# Shaping a nanobody against a carboxymuconolactone decarboxylase family protein

A tryptophan on a helix, grouped with a phenylalanine, a cysteine and a methionine, gives this site a distinctive hydrophobic patch. The target is a carboxymuconolactone decarboxylase family protein from Pseudonocardiaceae bacterium YIM PH 21723, and the binder is a 126-residue nanobody.

Target sequence: MTSSRFEWNTVQPEIGAAMVALSGAVKKAAADVGIDELLLHLIDIRASQLNGCAFCLDMHTREARKAGATDNHLLAVTTWQESPRFSAQERAVLALAEAVTTLGEGYVSDEVYAQAKAEFADDQVAVLIWRATVINSWNRIVLGSRTRIPASHLKD

Starting nanobody: QVQLQESGGGLVQAGGSLRLSCAASGSGFSFLIMGWYRQAPGKEREFVAGIAILGETEYADSVKGRFTISRDNAKNTVYLQMNSLKPEDTAVYYCAVKILTMRNEGIDFRDGYDYWGQGTQVTVSS

Predicted starting complex, target first:
Amino acid sequence: MTSSRFEWNTVQPEIGAAMVALSGAVKKAAADVGIDELLLHLIDIRASQLNGCAFCLDMHTREARKAGATDNHLLAVTTWQESPRFSAQERAVLALAEAVTTLGEGYVSDEVYAQAKAEFADDQVAVLIWRATVINSWNRIVLGSRTRIPASHLKD
Amino acid sequence: QVQLQESGGGLVQAGGSLRLSCAASGSGFSFLIMGWYRQAPGKEREFVAGIAILGETEYADSVKGRFTISRDNAKNTVYLQMNSLKPEDTAVYYCAVKILTMRNEGIDFRDGYDYWGQGTQVTVSS
């Protein structure tokens, strides 16, 4: 493993602070409109898997466990389409996280958006898309800076 | 490891002023929040004031209008200007800092401080 390139929280720390504030606004909005915290963690985890962000995946998996997620549930996220462990709501946020992250052909398709609308109110869907956007931004600055998983998290 | 060094405490007459400083040294951290707590004899430690890196502030009701918090981000130093001091302000004043990390989900001035200073005594005589 190479060392980090720079520390985003000391180089241009005011930009980092604005990102933290945006994360906070999204979390507050999610609570205000009644989005379950586990759904936010699933968005964070799936986007981090797709973007290959080891730091973000380690962090968000730990946060999901603190919120009550089981290991079997978390291990199934990478193969969620074939797993029976996910509710209709969970499947809708995972599909949305993938669409926002990859922006493939069709971008965020009408089909994926309709799946979200079947499970969530309009203001909830907006917050879920904001969450997916924010985690993708974090994945990018973490990967760009090569932020390393803390040594304390690597012990078995 | 972050080391916090408070200064500026002392004895002052009621109605007087003091300026506390706290310089943070150690590894190259930036601090989302720098703040001040105080603890009077026989009482629990209480929040006094906090300031975020982008300038947002919060004050305990008991000090609003009398105390002003400020920070110098380049020096990692926080200041507390204490005016119109009362005997009730007598306490040990503690500097505290919250490191800027991705786990900081918003601004919370009253919880989650990572490092604490040793404290500086402020005594207000009547």
């Amino acid at each position: 493993m190479t060392s980090s390139r720079f520390e985003w929280n000391t180089v241009q720390p005011e930009i980092g602070a604005a990102m933290v504030a945006l994360s906070g606004a999204v979390k507050k909005a999610a609570a205000d409109v009644g989005i379950d915290e586990l759904l936010l963690h699933l968005i964070d985890i799936r986007a981090s898997q797709l973007n290959g962000c080891a730091f973000c995946l380690d962090m968000h998996t730990r946060e999901a466990r603190k919120a009550g997620a089981t290991d079997n549930h978390l291990l199934a996220v990478t193969t969620w389409q074939e797993s029976p462990r996910f509710s209709a709501q969970e499947r809708a946020v995972l599909a949305l996280a993938e669409a926002v992250t990859t922006l493939g052909e069709g971008y965020v398709s009408d089909e994926v958006y309709a799946q979200a609308k079947a499970e969530f109110a309009d203001d909830q869907v907006a917050v879920l898309i904001w969450r997916a956007t924010v985690i993708n931004s974090w994945n990018r600055i973490v990967l760009g800076s090569r932020t390393r998983i803390p040594a304390s998290h690597l012990k078995d | 490891q972050v080391q916090l060094q408070e200064s500026g405490g002392g004895l002052v007459q009621a109605g007087g002023s003091l300026r506390l400083s706290c310089a943070a040294s150690g590894s190259g951290f930036s601090f989302l929040i720098m703040g001040w707590y105080r603890q009077a004899p026989g009482k629990e430690r209480e929040f006094v004031a906090g300031i975020a890196i982008l300038g947002e502030t919060e004050y305990a009701d008991s000090v609003k209008g009398r105390f002003t918090i400020s920070r110098d981000n380049a020096k990692n130093t926080v200041y507390l200007q204490m005016n119109s001091l009362k005997p009730e302000d007598t306490a040990v004043y503690y500097c505290a800092v919250k490191i800027l990390t991705m786990r900081n989900e918003g601004i919370d001035f009253r919880d989650g401080y990572d490092y604490w200073g040793q404290g500086t005594q402020v005594t207000v005589s009547s």

Every structure and binding change here comes from computational prediction, with nothing measured. Numbering is sequential along each chain and follows no antibody scheme.

Initially, the binder's CDR3 loop places Met102 against that patch, which includes target Trp138, while binder Glu105 pairs with target Lys27. Binder Ser30 (CDR1), Ile53 and Leu54 (CDR2), and Leu100 (CDR3) meet the target between Trp8 and Val20. Each mutant is made from, and compared with, the best nanobody so far, called the reference.

## Mutant 1

Does Thr101Lys with Asn104Asp improve binding to the target?

Result: Yes, an improvement is predicted. In CDR3, Asn104 only grazes target Val20, whereas Asp104 rests against target Lys27 and forms a salt bridge with target Arg131. That attraction may outweigh the nearby acidic target residues Asp44 and Glu63. Binder position 101 makes little contact either way, but neither replacement is tested alone. Both carry forward.

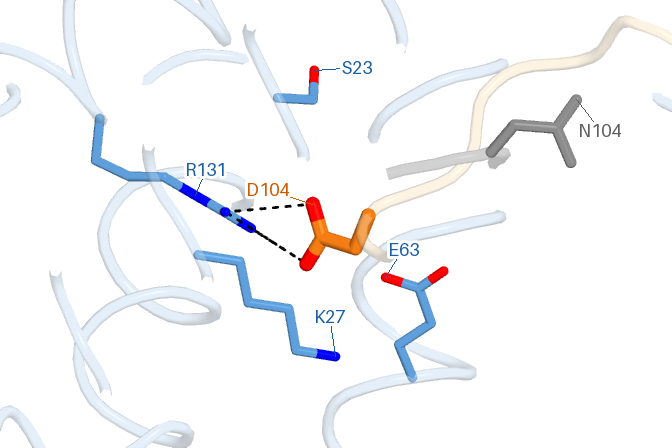
Asn104Asp, with the old binder laid onto the new pose, shows the old side chain in gray, the new in orange, and target Lys27, Glu63 and Arg131 in blue. Throughout, dashed lines are the polar contacts of just the one model drawn; the text follows the consensus of the predictions, so the two can differ.

## Mutant 2

What's the verdict on Ile33Val, Arg103Glu and Asp104Leu?

Result: Favourable: predicted binding improves. Binder Leu104 gives up the salt bridge, escapes the neighbouring negative charges and gains a hydrophobic contact with target Ile135. Binder position 33 has no steady contact and 103 only slight ones, so their share is unclear. All three replacements enter the reference.

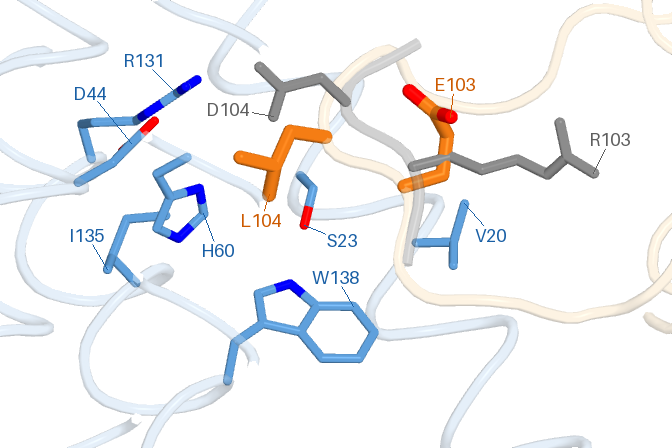
Asp104Leu and Arg103Glu appear with target Val20, Asp44, Arg131 and Ile135.

## Mutant 3

Is complex formation favoured or disfavoured by Leu32Gln and Tyr113Met?

Result: Strongly disfavoured in the prediction, so the reference stays. In CDR1, Leu32 lies against target Ala17, while Gln32 here only brushes target Ala17 and Val20. Binder position 113 has no steady target contact before or after, so any effect there is probably indirect.

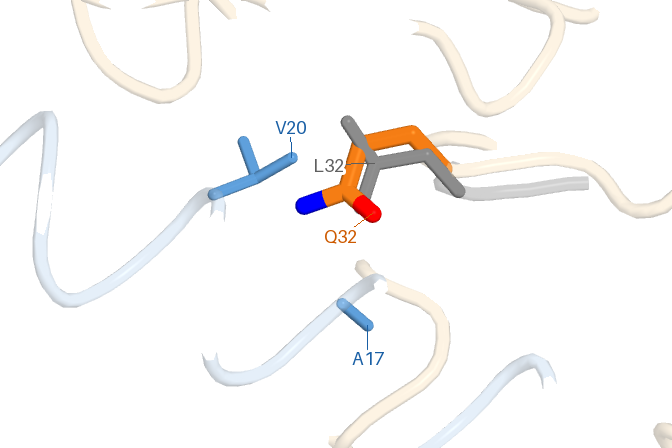
Leu32Gln appears with target Ala17 and Val20.

## Mutant 4

Is a mutant with Leu32Gln, Ala52Thr and Leu104Asp worth synthesizing for tighter binding?

Result: Yes, likely worth it, as modelled binding improves. The pose shifts, and binder Gln32 now hydrogen-bonds to the backbone of target Asn9 and Pro13, which a leucine side chain cannot do. Binder Phe29 and Ile99 gain contact with target Thr10, while binder Ser30 loses its hold. Binder Thr52 has no steady contact, and Asp104 leaves target Ile135 without recovering its salt bridge.

The same glutamine accompanies a loss in mutant 3, so its value seems to depend on the other replacements and the pose. All three carry forward.

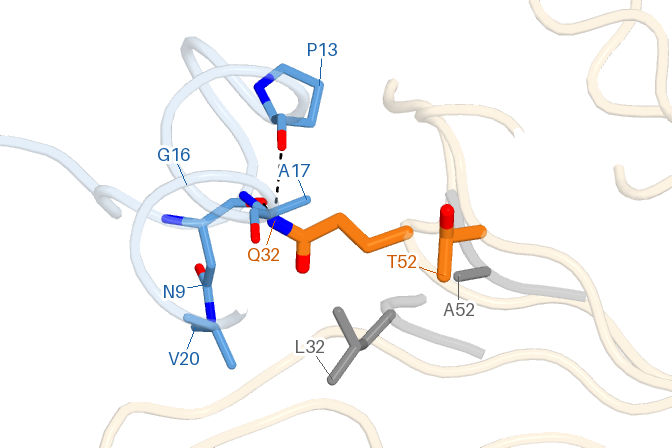
Leu32Gln and Ala52Thr appear with target Asn9, Pro13 and Ala17.

## Mutant 5

Do Leu100Thr, Met102Val and Glu105Trp improve binding?

Result: No, a large regression is predicted, and the reference stays. The mutant cannot be placed reliably, so its contacts are unknown. In the reference, Leu100 covers target Ala17 and Val20, Met102 meets the hydrophobic patch, and Glu105 pairs with target Lys27 and Arg131. Shortening two side chains and removing that charge could weaken all three attachments.

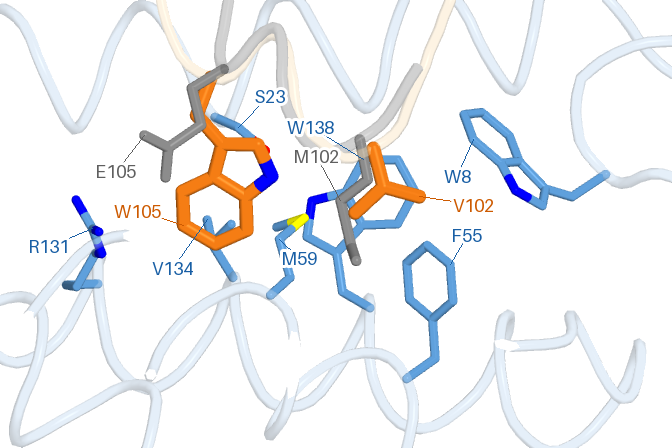
Glu105Trp and Met102Val appear with target Phe55, Met59, Arg131 and Trp138.

## Mutant 6

What's the verdict on Leu54Asn, Glu105Tyr and Ile107Val?

Result: Unfavourable, with much weaker predicted binding, so none is kept. Binder Asn54 hydrogen-bonds to the backbone of target Glu14 but loses leucine's contact with target Ala17 and Ala18. Binder Tyr105 trades the salt bridges for a hydrogen bond to target Glu63, and Val107 loses a faint contact. Binder Gln32 also releases target Asn9. The new hydrogen bonds apparently cannot repay these losses.

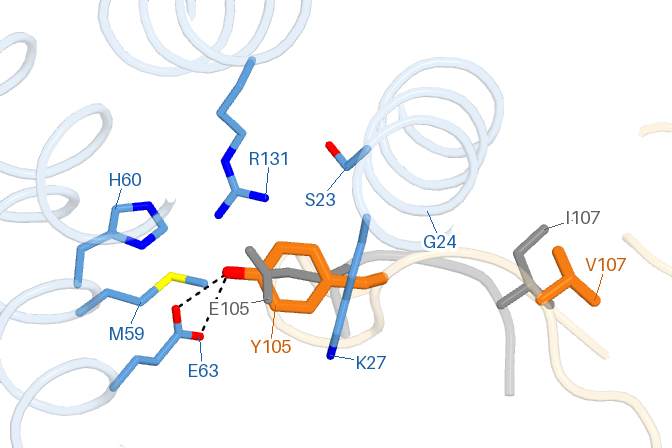
Glu105Tyr and Ile107Val appear with target Ser23, Lys27, Glu63 and Arg131.

## Mutant 7

Do Ile53Val, Met102Trp and Glu105Gln favour or disfavour complex formation?

Result: They strongly disfavour the modelled complex and are dropped. The shorter binder Val53 loses target Pro13. Binder Trp102 stays on the hydrophobic patch but exchanges target Cys56 for His60. Binder Gln105 still touches target Lys27, yet its neutral amide cannot form salt bridges. Altered fit and lost charge may both contribute.

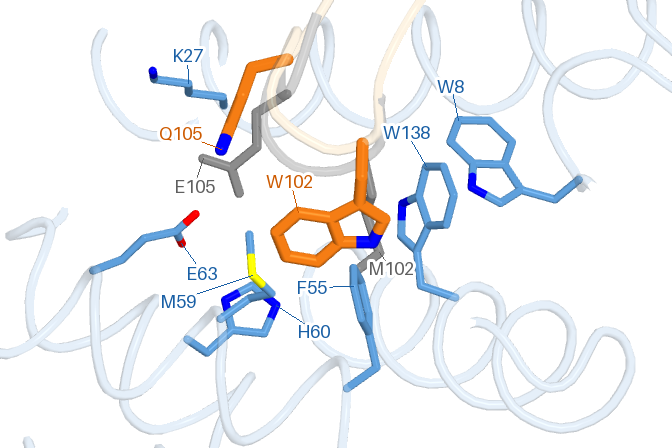
Met102Trp and Glu105Gln appear with target Lys27, Phe55, His60 and Trp138.

## Mutant 8

For tighter binding, is it worth making Phe29Asp, Glu103Asp and Gly106Asn together?

Result: No, this mutant is expected to bind far worse, and the reference stands. Binder Asp29 and Asp103 retain their respective target partners, Thr10 and Met59. Binder Asn106, however, lacks glycine's backbone hydrogen bond with target Val20. Glycine may permit a close approach or loop shape that a side chain hinders, though it is not tested alone.

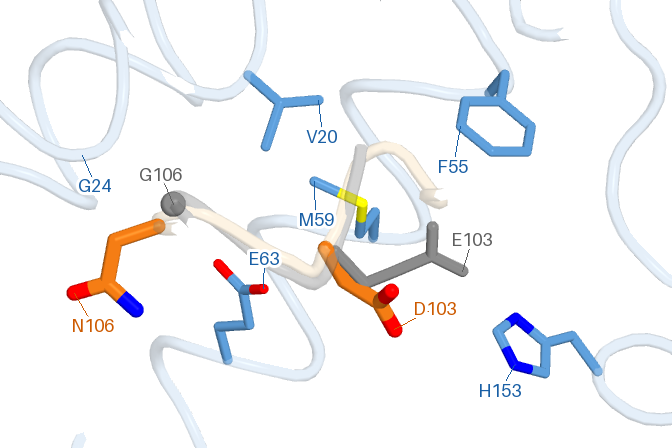
Glu103Asp and Gly106Asn appear with target Val20, Gly24 and Met59.

## Mutant 9

Does combining Gln32His, Leu100Trp and Glu103Ser improve binding?

Result: No, predicted binding falls sharply, and nothing carries forward. No dependable pose emerges to explain why. In the reference, Gln32 and Leu100 both meet target Asn9 and Ala17, while Glu103 rests on target Met59. Bulky rings at binder positions 32 and 100 might crowd their shared surface.

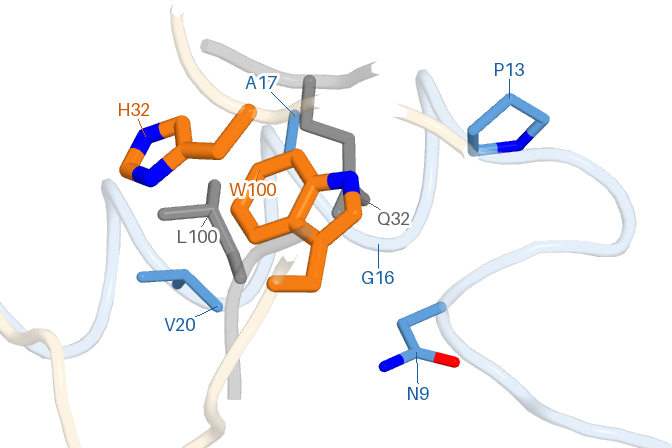
Leu100Trp and Gln32His appear with target Asn9, Pro13, Ala17 and Val20.

## Mutant 10

What's the verdict on Phe29Ile and Glu105Arg?

Result: Unfavourable, with weaker computed binding, so the reference holds. Binder Ile29 keeps contact with target Thr10. Binder Arg105 switches partners, forming salt bridges with target Asp44 and Glu63 and a hydrogen bond with target His60. It also sits near the positive target Arg131, and binder Met102 loses target Phe55. Repulsion and poorer packing may outweigh the new pairings.

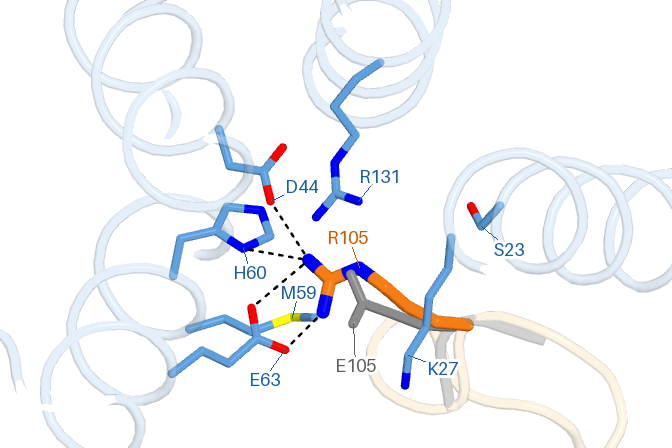
Glu105Arg appears with target Asp44, His60, Glu63 and Arg131.

## Mutant 11

Is complex formation favoured or disfavoured by Ile99Met, Asp104Ser and Gly106Ser?

Result: Heavily disfavoured in the prediction, so all are discarded. Binder Met99 loses target Thr10, Ser106 loses the backbone bond to target Val20, and binder position 104 remains marginal. In CDR1, Ser30 takes over from Gln32 at target Asn9. Even a small side chain at binder position 106 thus coincides with losing the backbone bond, consistent with a need for glycine.

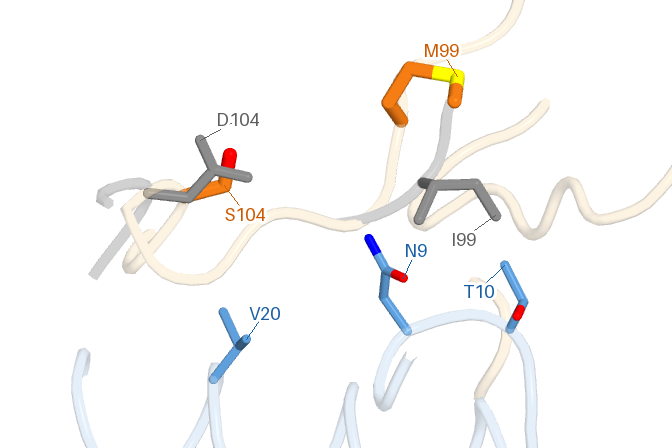
Ile99Met and Asp104Ser appear with target Asn9, Thr10 and Val20.

## Mutant 12

Is a mutant with Ile53Asn, Leu54Asn and Glu105Asp worth synthesizing for tighter binding?

Result: No, it is predicted to bind far worse and is set aside. Its placement is too uncertain to read contacts from. The reference's Ile53 and Leu54 together cover target Pro13, Glu14, Ala17 and Ala18, a largely nonpolar surface that asparagines may suit poorly. Binder Asp105 keeps the charge but may lack glutamate's reach.

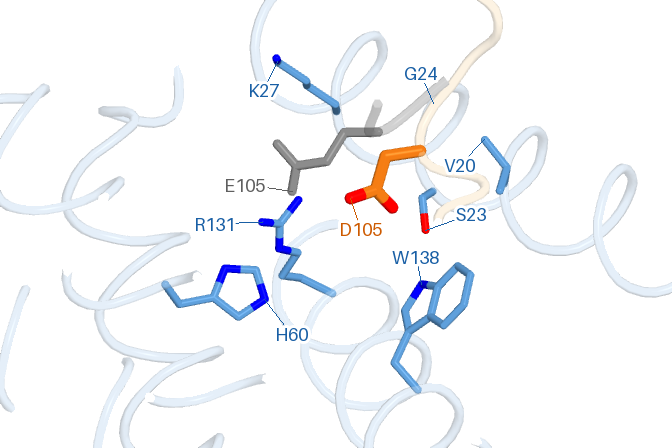
Glu105Asp, with the mutant laid onto the reference's pose, appears with target Lys27 and Arg131.

## Mutant 13

Do Gln32Asn and Leu100Ser represent an improvement in binding?

Result: No, a large computed regression leaves the reference unchanged. The binder adopts a different pose, in which its Asn32 has no steady contact and its Ser100 merely skims target Trp8, Phe55 and Met59. These shorter residues seem unable to maintain the hydrogen bonds and packing around target Asn9 and Ala17.

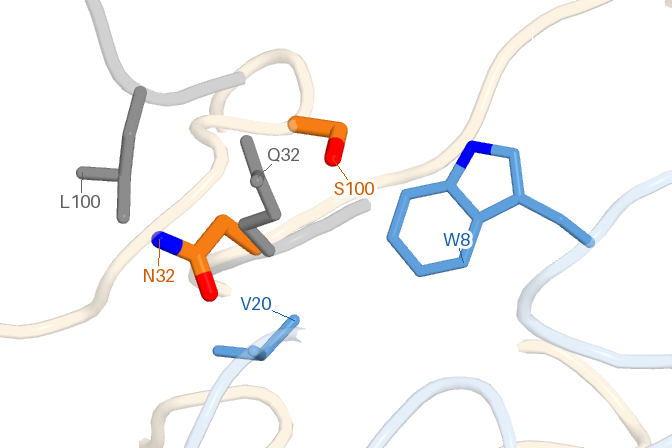
Leu100Ser and Gln32Asn, with the old binder laid onto the new pose, appear with target Trp8 and Val20.

## Mutant 14

What's the verdict on Gln32Leu, Lys101Thr and Met102Leu?

Result: Unfavourable, with far weaker modelled binding, so none is retained. Binder Leu32 keeps target Ala17 but forfeits the hydrogen bonds, and binder Phe29 and Ile99 leave target Thr10. Binder position 101 stays peripheral. Binder Leu102 exchanges target Cys56 for Trp8, so a branched side chain may fit the patch less well than flexible methionine.

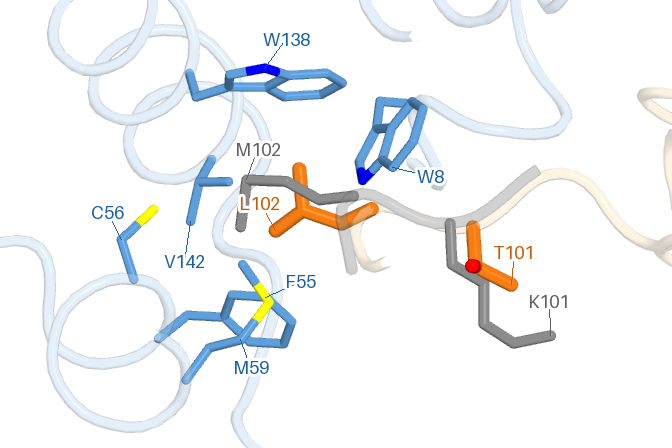
Met102Leu and Lys101Thr appear with target Trp8, Phe55, Cys56 and Trp138.

## Mutant 15

Do Phe29Asn, Gln32Leu and Glu103Asp favour or disfavour complex formation?

Result: They are predicted to disfavour it, and the reference remains. Binder Leu32 again lacks glutamine's hydrogen bonds, while binder Asn29 and Asp103 keep only faint contact with target Thr10 and Met59, respectively. Binder Ser30 regains its bond to target Asn9, apparently without making up the difference.

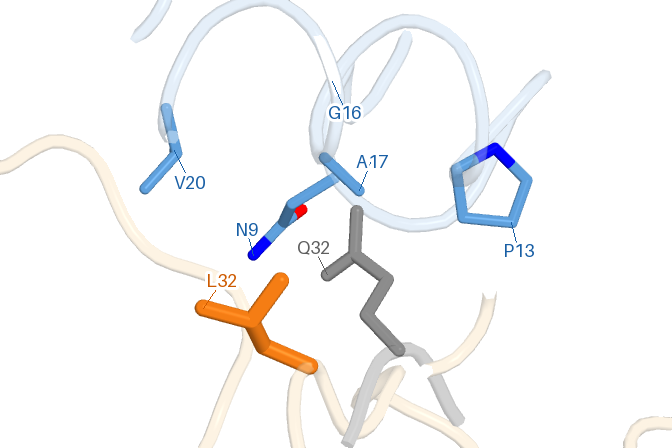
Gln32Leu appears with target Asn9, Pro13 and Ala17.

## What this target wants

The best design is mutant 4, with a confidently modelled interface and far better predicted binding than the start. It carries Leu32Gln, Ile33Val, Ala52Thr, Thr101Lys, Arg103Glu and Asn104Asp.

Final sequence: QVQLQESGGGLVQAGGSLRLSCAASGSGFSFQVMGWYRQAPGKEREFVAGITILGETEYADSVKGRFTISRDNAKNTVYLQMNSLKPEDTAVYYCAVKILKMEDEGIDFRDGYDYWGQGTQVTVSS

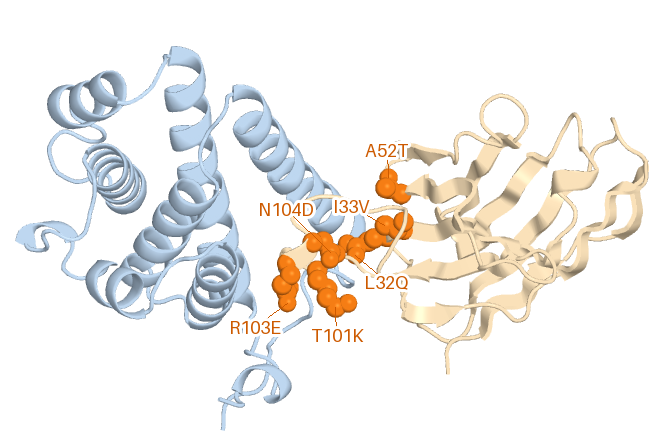
The whole final complex shows the target in pale blue and the binder in pale orange, with side chains that differ from the start as orange spheres.

Because the replacements come in groups, preferences at single positions are inferences. The predictions favour hydrophobic binder side chains across much of the site: Met102 against target Phe55, Cys56, Met59 and Trp138; Leu100 on target Ala17 and Val20; Ile53 and Leu54 along the target helix from Pro13 to Ala18; and Phe29 and Ile99 on target Thr10.

They also favour binder Gln32 for reaching the target backbone, Glu105 for pairing with target Lys27 and Arg131, Glu103 for resting on target Met59, and Gly106 for the backbone bond to target Val20.

The predictions weigh against making the hydrophobic positions polar, reshaping binder Met102, shortening Glu105 or changing its charge, and adding a side chain at binder position 106.